Biochemist: What are the two sequences?

Structural biologist: The target is a Lar family restriction alleviation protein from Pseudomonadota: MTAPALKPCPWCGREPSVMASRSGIGFLIMCDAALDECPATPAVDEGSMEKASRAWNKRASRWKPISDAPQDGTRLMLWDSVSKRSVFGSWRGDNPKITHYDAEPACPERD

The starting design is a 65-residue minibinder: SNNEIKLYEAEFTWEDDDGETTVTLRFKATDDELEEKVESYKEQVVVLFGVASKEALTVKVVQLN

Computed backbone of the complex, before any changes:
Amino acid sequence: MTAPALKPCPWCGREPSVMASRSGIGFLIMCDAALDECPATPAVDEGSMEKASRAWNKRASRWKPISDAPQDGTRLMLWDSVSKRSVFGSWRGDNPKITHYDAEPACPERD
Amino acid sequence: SNNEIKLYEAEFTWEDDDGETTVTLRFKATDDELEEKVESYKEQVVVLFGVASKEALTVKVVQLN
């Protein structure tokens, strides 16, 4: 059996590192890029590799190809494939670096 | 003066289908820009991880240096 593949860092796009938690009973998955190379250097720390992987890979799973994106002024999370960063804004089809999009977060008033 | 660049760690916690999930970010900021950056990162975490809203996040910020 193999562990689930880990997604790249959602801020900088580098492959994450995995190590034992400092407590010695869990797993740390982190972006270990230098702070000038990754703006956020995210980390998750969970009691099992399975849980840590799920937390690290927990993307909204809503990243869709930019070819499907509305160009009607709807505000979206846009993925810049060159800088490996998300940018919040409207899509107008004029930036070849943008390759994927995601929807605005759900309204807090939903059950 | 508080224009020094400092190292901060922000811990964002929310509940979802898997129970309580926590992501920790580390970033540089001056004290003057800290609040704005934390708010910006809250919005990014909400979008990236599918959190219900900014109000669903519990945030803990610590200066590391």

All the structures and binding effects we discuss are predicted by computation, and none is measured.

Biochemist: Where does the binder sit?

Structural biologist: Its second strand runs along the target, with binder T24 and R26 making backbone hydrogen bonds to target A43 and A40. Binder L25 and the end of the binder's helix gather around target W11. At the edges, binder L7 and K28 touch target L35, and binder D16 and D18 form salt bridges with target K58.

Biochemist: The first trial pairs L7→F, in the binder's first strand, with A52→H, in a loop. What happens?

Structural biologist: The pair scores about level with the starting design, which remains the current lead. The phenylalanine rests against target L35 as the leucine does, and position 52 has no lasting contact with the target as either residue. The larger side chains find no new partners.

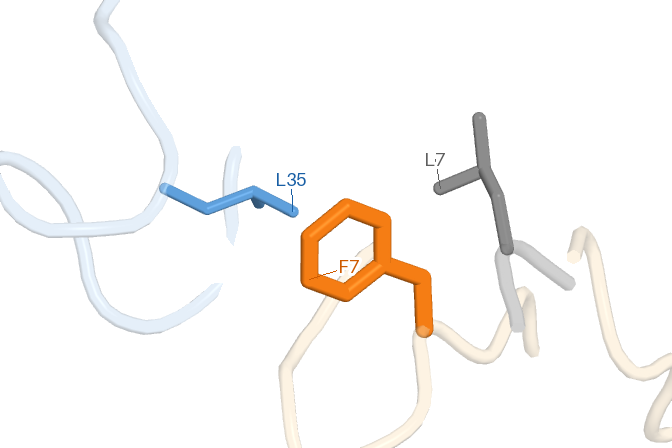
L7→F beside target L35, with the old side chain in gray, the new one in orange and target residues in blue. Throughout, dashed lines are the polar contacts of just the one model drawn; the text follows the consensus of the predictions, so the two can differ.

Biochemist: What about L48→N, near the end of the binder's helix?

Structural biologist: That is expected to be a stronger binder, and it becomes the current lead. Both residues lie against target P10 and W11, but the leucine's backbone hydrogen bond with target A60 gives way to a backbone hydrogen bond from N48 to target R59. Binder V47 takes over the A60 bond, Q44 settles against target W11, and F49 reaches target P42. Binder D18 and F49 lose their contacts with target K58.

Biochemist: Why would a polar residue suit a spot beside a tryptophan?

Structural biologist: Asparagine is compact and often found where helices end. My inference is that it lets this whole stretch seat better while keeping contact with the target's rings.

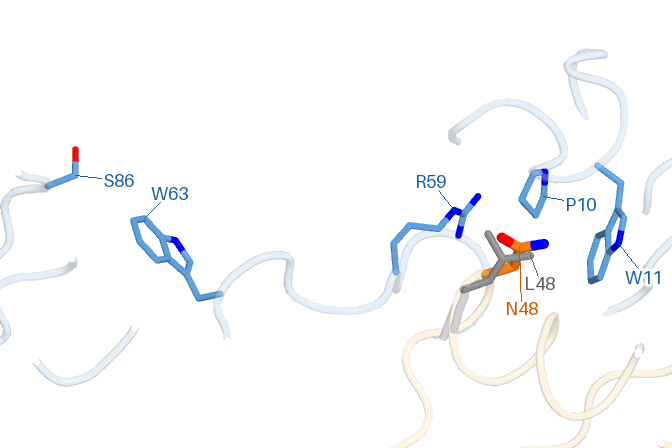
L48→N with target P10, W11 and R59 among the surrounding residues.

Biochemist: And Q44→F, a turn earlier in that helix?

Structural biologist: It scores far below the current lead and is dropped. The glutamine both touches target W11 and hydrogen bonds to it. Phenylalanine lies against target P10 and W11 but has no polar group for that bond. Binder N48 also loses W11 and its bond to target R59, and it takes the A60 backbone bond back from V47. The ring seems to cost a specific bond and disturb its neighbors too.

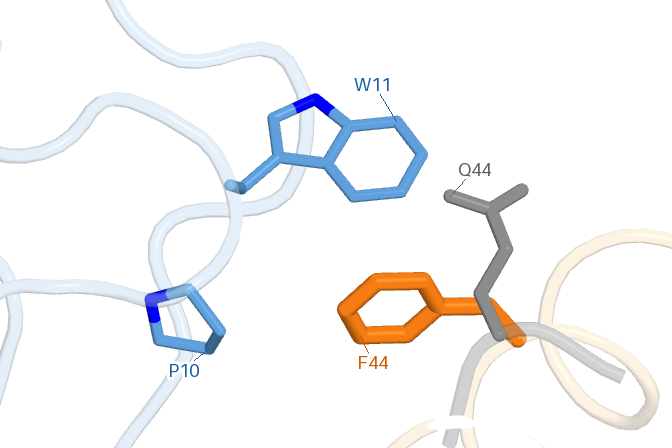
Q44→F next to target P10 and W11.

Biochemist: How does F49→L do, at the end of the helix?

Structural biologist: There is no clear difference in predicted binding, so F49 stays. Phenylalanine contacts target W11, P42 and W56, while leucine contacts P10 and W11. Binder T21 picks up target A55 and K58, and D18 switches its salt bridge from target R54 to K58, while binder L7 and E20 lose contacts. These shifts may cancel out, with either hydrophobic residue able to cover W11.

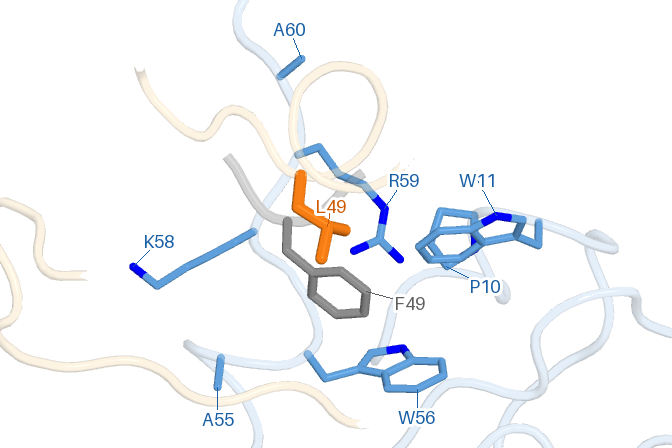
F49→L among target residues including P10, W11, A55 and W56.

Biochemist: What does T24→L do in the second strand?

Structural biologist: It scores about the same as the current lead and isn't kept. Either residue makes the backbone hydrogen bond with target A43, and binder T22 adds a backbone bond to target E46. Strands pair through their main chains, which probably explains the tolerance.

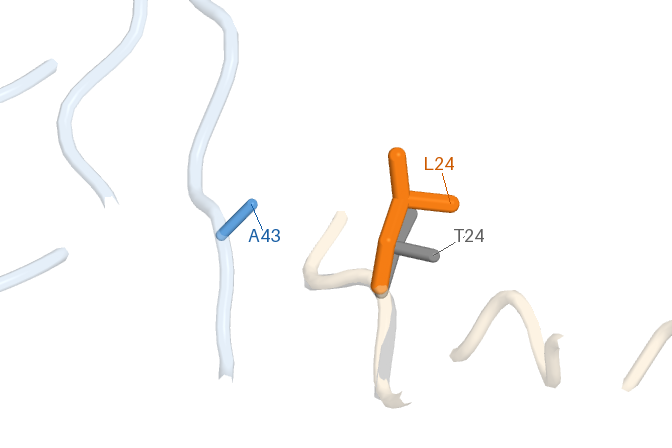
T24→L alongside target A43.

Biochemist: Next is G50→K, in the loop after the helix.

Structural biologist: This one is expected to be a weaker binder, so the glycine stays. G50 makes a backbone hydrogen bond to target K58, and the lysine lies along target K58, R59 and A60 without it. Binder V45 gains contact with target W11, but F49 loses P42. Glycine may allow a turn that lysine resists, and a positive charge is probably unwelcome beside K58 and R59.

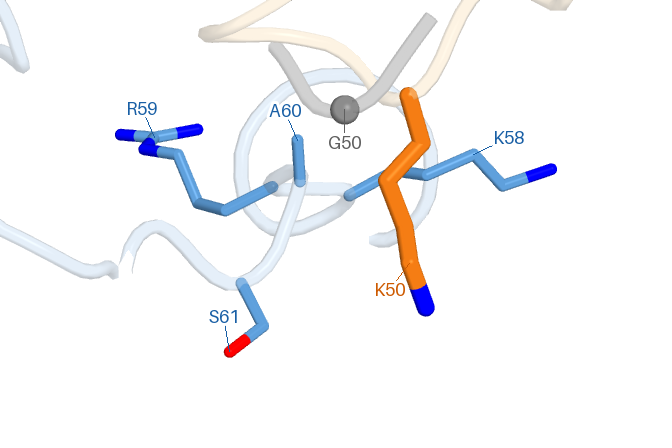
G50→K near target K58, R59, A60 and S61.

Biochemist: And Y41→I, in the binder's helix?

Structural biologist: Predicted binding is essentially unchanged, and the current lead stands. The tyrosine hydrogen bonds to the backbone of target P39, whereas isoleucine makes no consistent contact. Binder V45 gains target W11, F49 gains target V44, and R26 changes how it bonds to target T41. Either the tyrosine's bond is worth little or those adjustments make up for it.

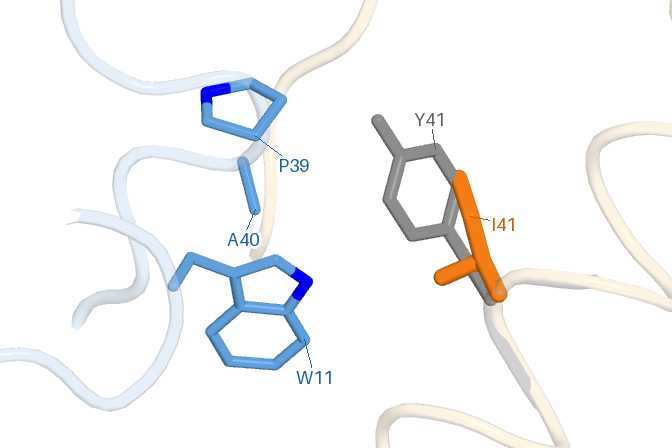
Y41→I with target W11, P39 and A40.

Biochemist: What comes of V46→Q, further along the helix?

Structural biologist: It scores below the current lead and is set aside. Both residues only graze target A60, so the direct contacts don't explain it. Elsewhere, binder G50 loses its bond to target K58, while D18 gains a backbone bond to target K51 and V45 gains W11. The cause may lie in how the helix sits within the binder.

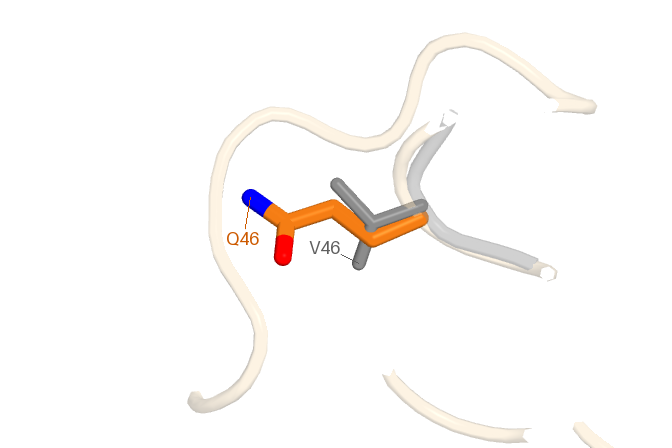
V46→Q, with no target residue close enough to be drawn.

Biochemist: How about E20→M, at the start of the second strand?

Structural biologist: The two designs score about evenly, so E20 remains. The backbone hydrogen bond to target K51 survives, and binder D18 adds one to the same residue. The glutamate's charge apparently matters little, even near a lysine.

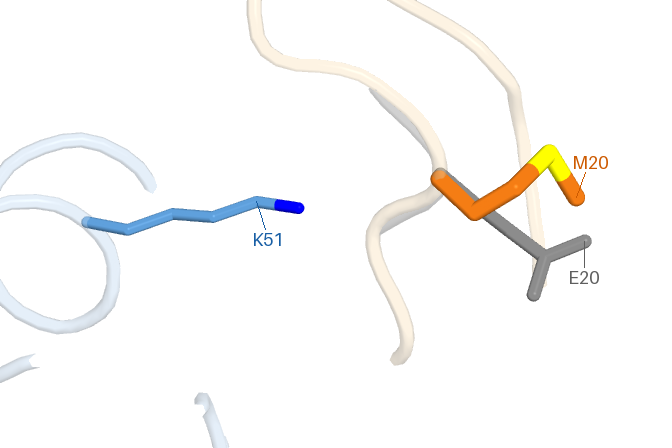
E20→M beside target K51.

Biochemist: Back in the helix, what does V45→L give?

Structural biologist: A design that is expected to be a stronger binder, and it takes over as the current lead. Leucine, like valine, only brushes target W11. The differences are nearby: binder F49 now also reaches target V44 and A55, although G50 loses its bond to target K58. Leucine favors a helix more than valine does, and I infer that its shape helps position F49.

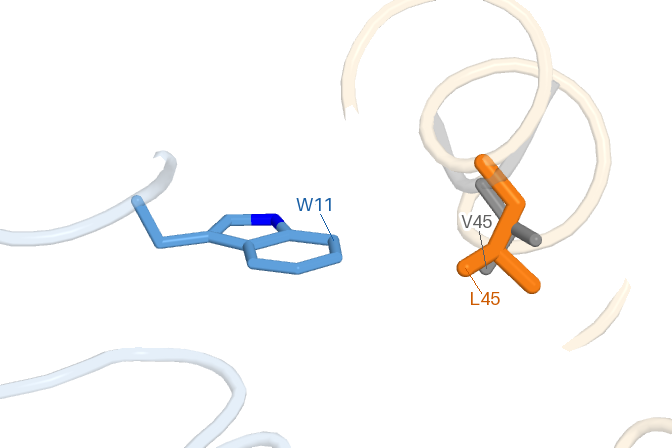
V45→L near target W11.

Biochemist: And L45→K at that same position?

Structural biologist: It scores far below the current lead, so L45 stays. The prediction cannot place this binder on the target with any certainty, which leaves no contacts to compare with the leucine's light touch on target W11. Lysine also suits helices, so that alone isn't enough. A charge here plausibly disrupts hydrophobic packing that supports the interface.

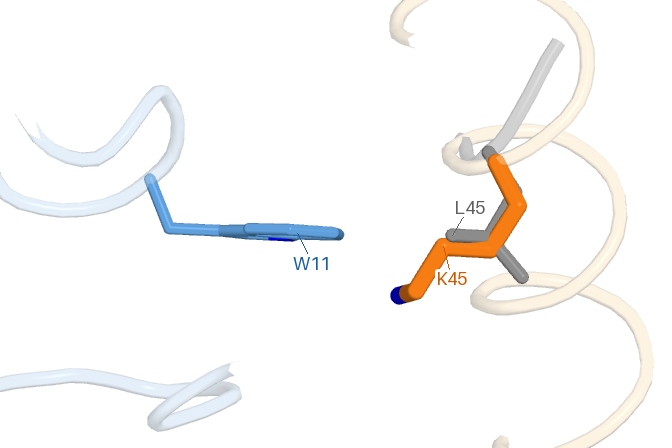
L45→K laid onto the earlier design's pose, with target W11.

Biochemist: What about K28→Y, in the second strand?

Structural biologist: It makes no real difference to predicted binding and isn't carried forward. Both side chains lean on target L35. The hydrocarbon stretch of a lysine can cover a leucine, and a ring seems to do no better.

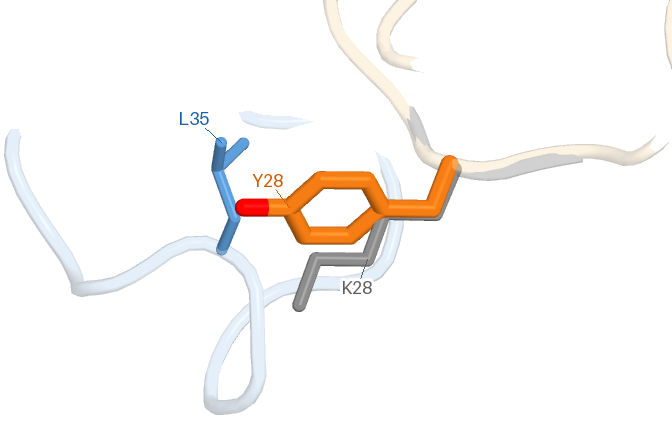
K28→Y against target L35.

Biochemist: The next trial combines L45→Y and N48→Q, both in the helix.

Structural biologist: Together they are expected to give a much weaker binder, and neither is kept. No reliable binding arrangement emerges, so I can't say what becomes of the contacts that binder N48 makes with target P10, W11 and R59. Both changes add bulk near W11, but this trial alone can't divide the blame.

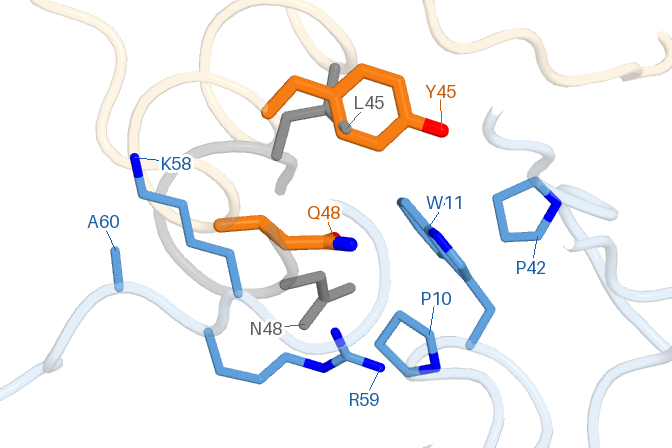
L45→Y and N48→Q with target residues including P10, W11, P42 and R59.

Biochemist: Then what does L45→Y do by itself?

Structural biologist: It scores below the current lead, though less severely than the pair, and is also dropped. Tyrosine presses against target W11 more fully than leucine does. Binder Y41 gains W11 and V23 gains target V44, but L25 loses W11, Q44 loses its hydrogen bond to it, and the target A60 bond moves from V47 to N48. The ring appears to crowd out useful contacts. The comparison also suggests that N48→Q does additional harm, at least alongside Y45.

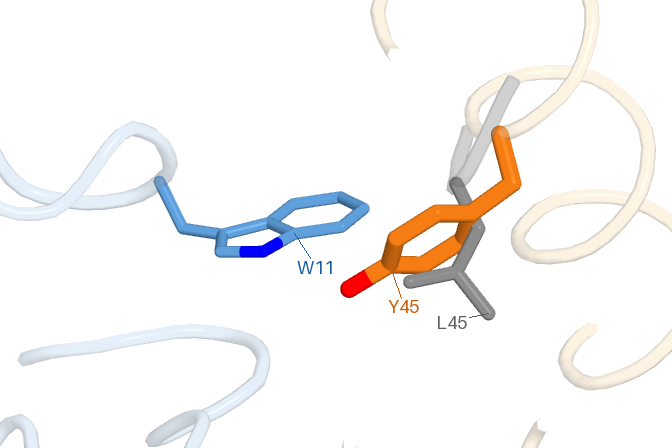
L45→Y next to target W11.

Biochemist: How does Y41→L fare in the helix?

Structural biologist: It scores on a par with the current lead, which keeps its tyrosine. Leucine gives up the bond to target P39 and the contact with A40. Binder F49 gains target P10, and R26 again alters its bond to target T41. Taken with the isoleucine result, this suggests that the tyrosine's contacts are dispensable.

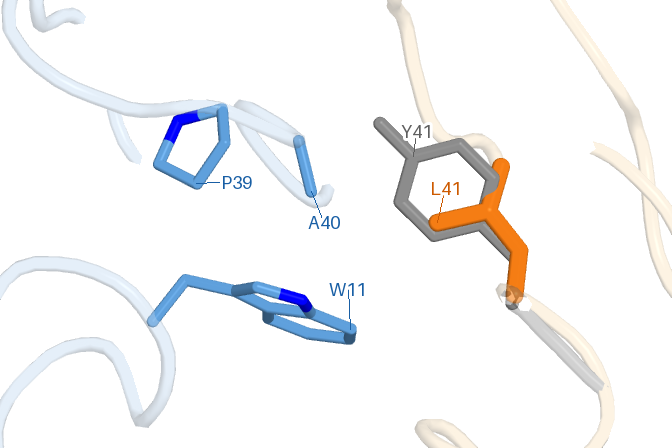
Y41→L with target W11, P39 and A40.

Biochemist: And L7→I in the first strand, together with D32→K in the helix?

Structural biologist: That combination is expected to be a stronger binder and becomes the current lead. Isoleucine keeps the contact with target L35, and neither residue at 32 holds a contact with the target, so the contacts don't account for the gain. Isoleucine suits strands, and the lysine makes an acidic binder less negative, but neither change is tested alone, so neither gets the credit.

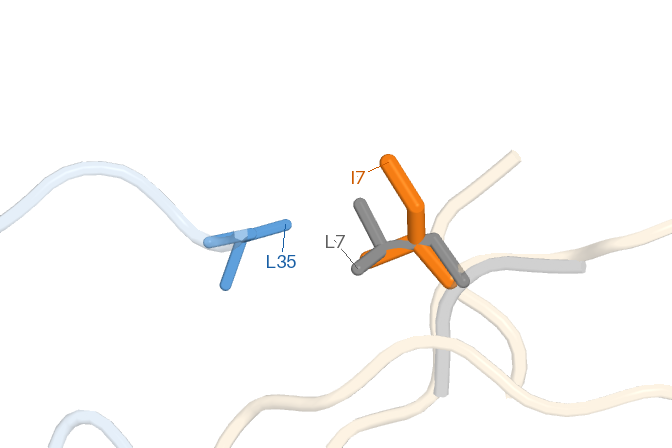
L7→I beside target L35.

Biochemist: Which design is best overall?

Structural biologist: That one, carrying L7→I, D32→K, V45→L and L48→N. It scores far above the starting design, and its interface is predicted with confidence.

Its sequence is: SNNEIKIYEAEFTWEDDDGETTVTLRFKATDKELEEKVESYKEQLVVNFGVASKEALTVKVVQLN

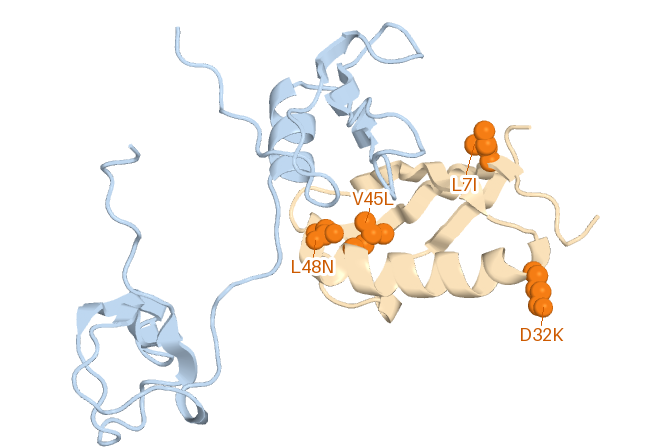
The final complex, with the target in pale blue, the binder in pale orange and side chains that differ from the start as orange spheres.

Biochemist: So what does this target want from a binder?

Structural biologist: The predictions favor a strand paired with target A40 and A43 through the backbone at binder positions 26 and 24, and a carefully fitted cluster around target W11. That cluster has hydrophobic L25, a hydrogen-bonding glutamine at 44, a compact asparagine at 48, and phenylalanine or leucine at 49. Leucine does best of the residues tried at 45, with valine preferred at 46 and glycine at 50.

Around the edge, binder I7 and K28 cover target L35, and binder E9, D16 and D18 form salt bridges with target R22, K58 and R54, respectively, though no trial changes those acids. Positions 20, 24, 28 and 41 tolerate the replacements tried.

The predictions disfavor an aromatic ring at 44 or 45, lysine at 45 or 50, and glutamine at 46 and probably 48. Added bulk beside target W11 is expected to weaken binding when it displaces the hydrogen bonds already there.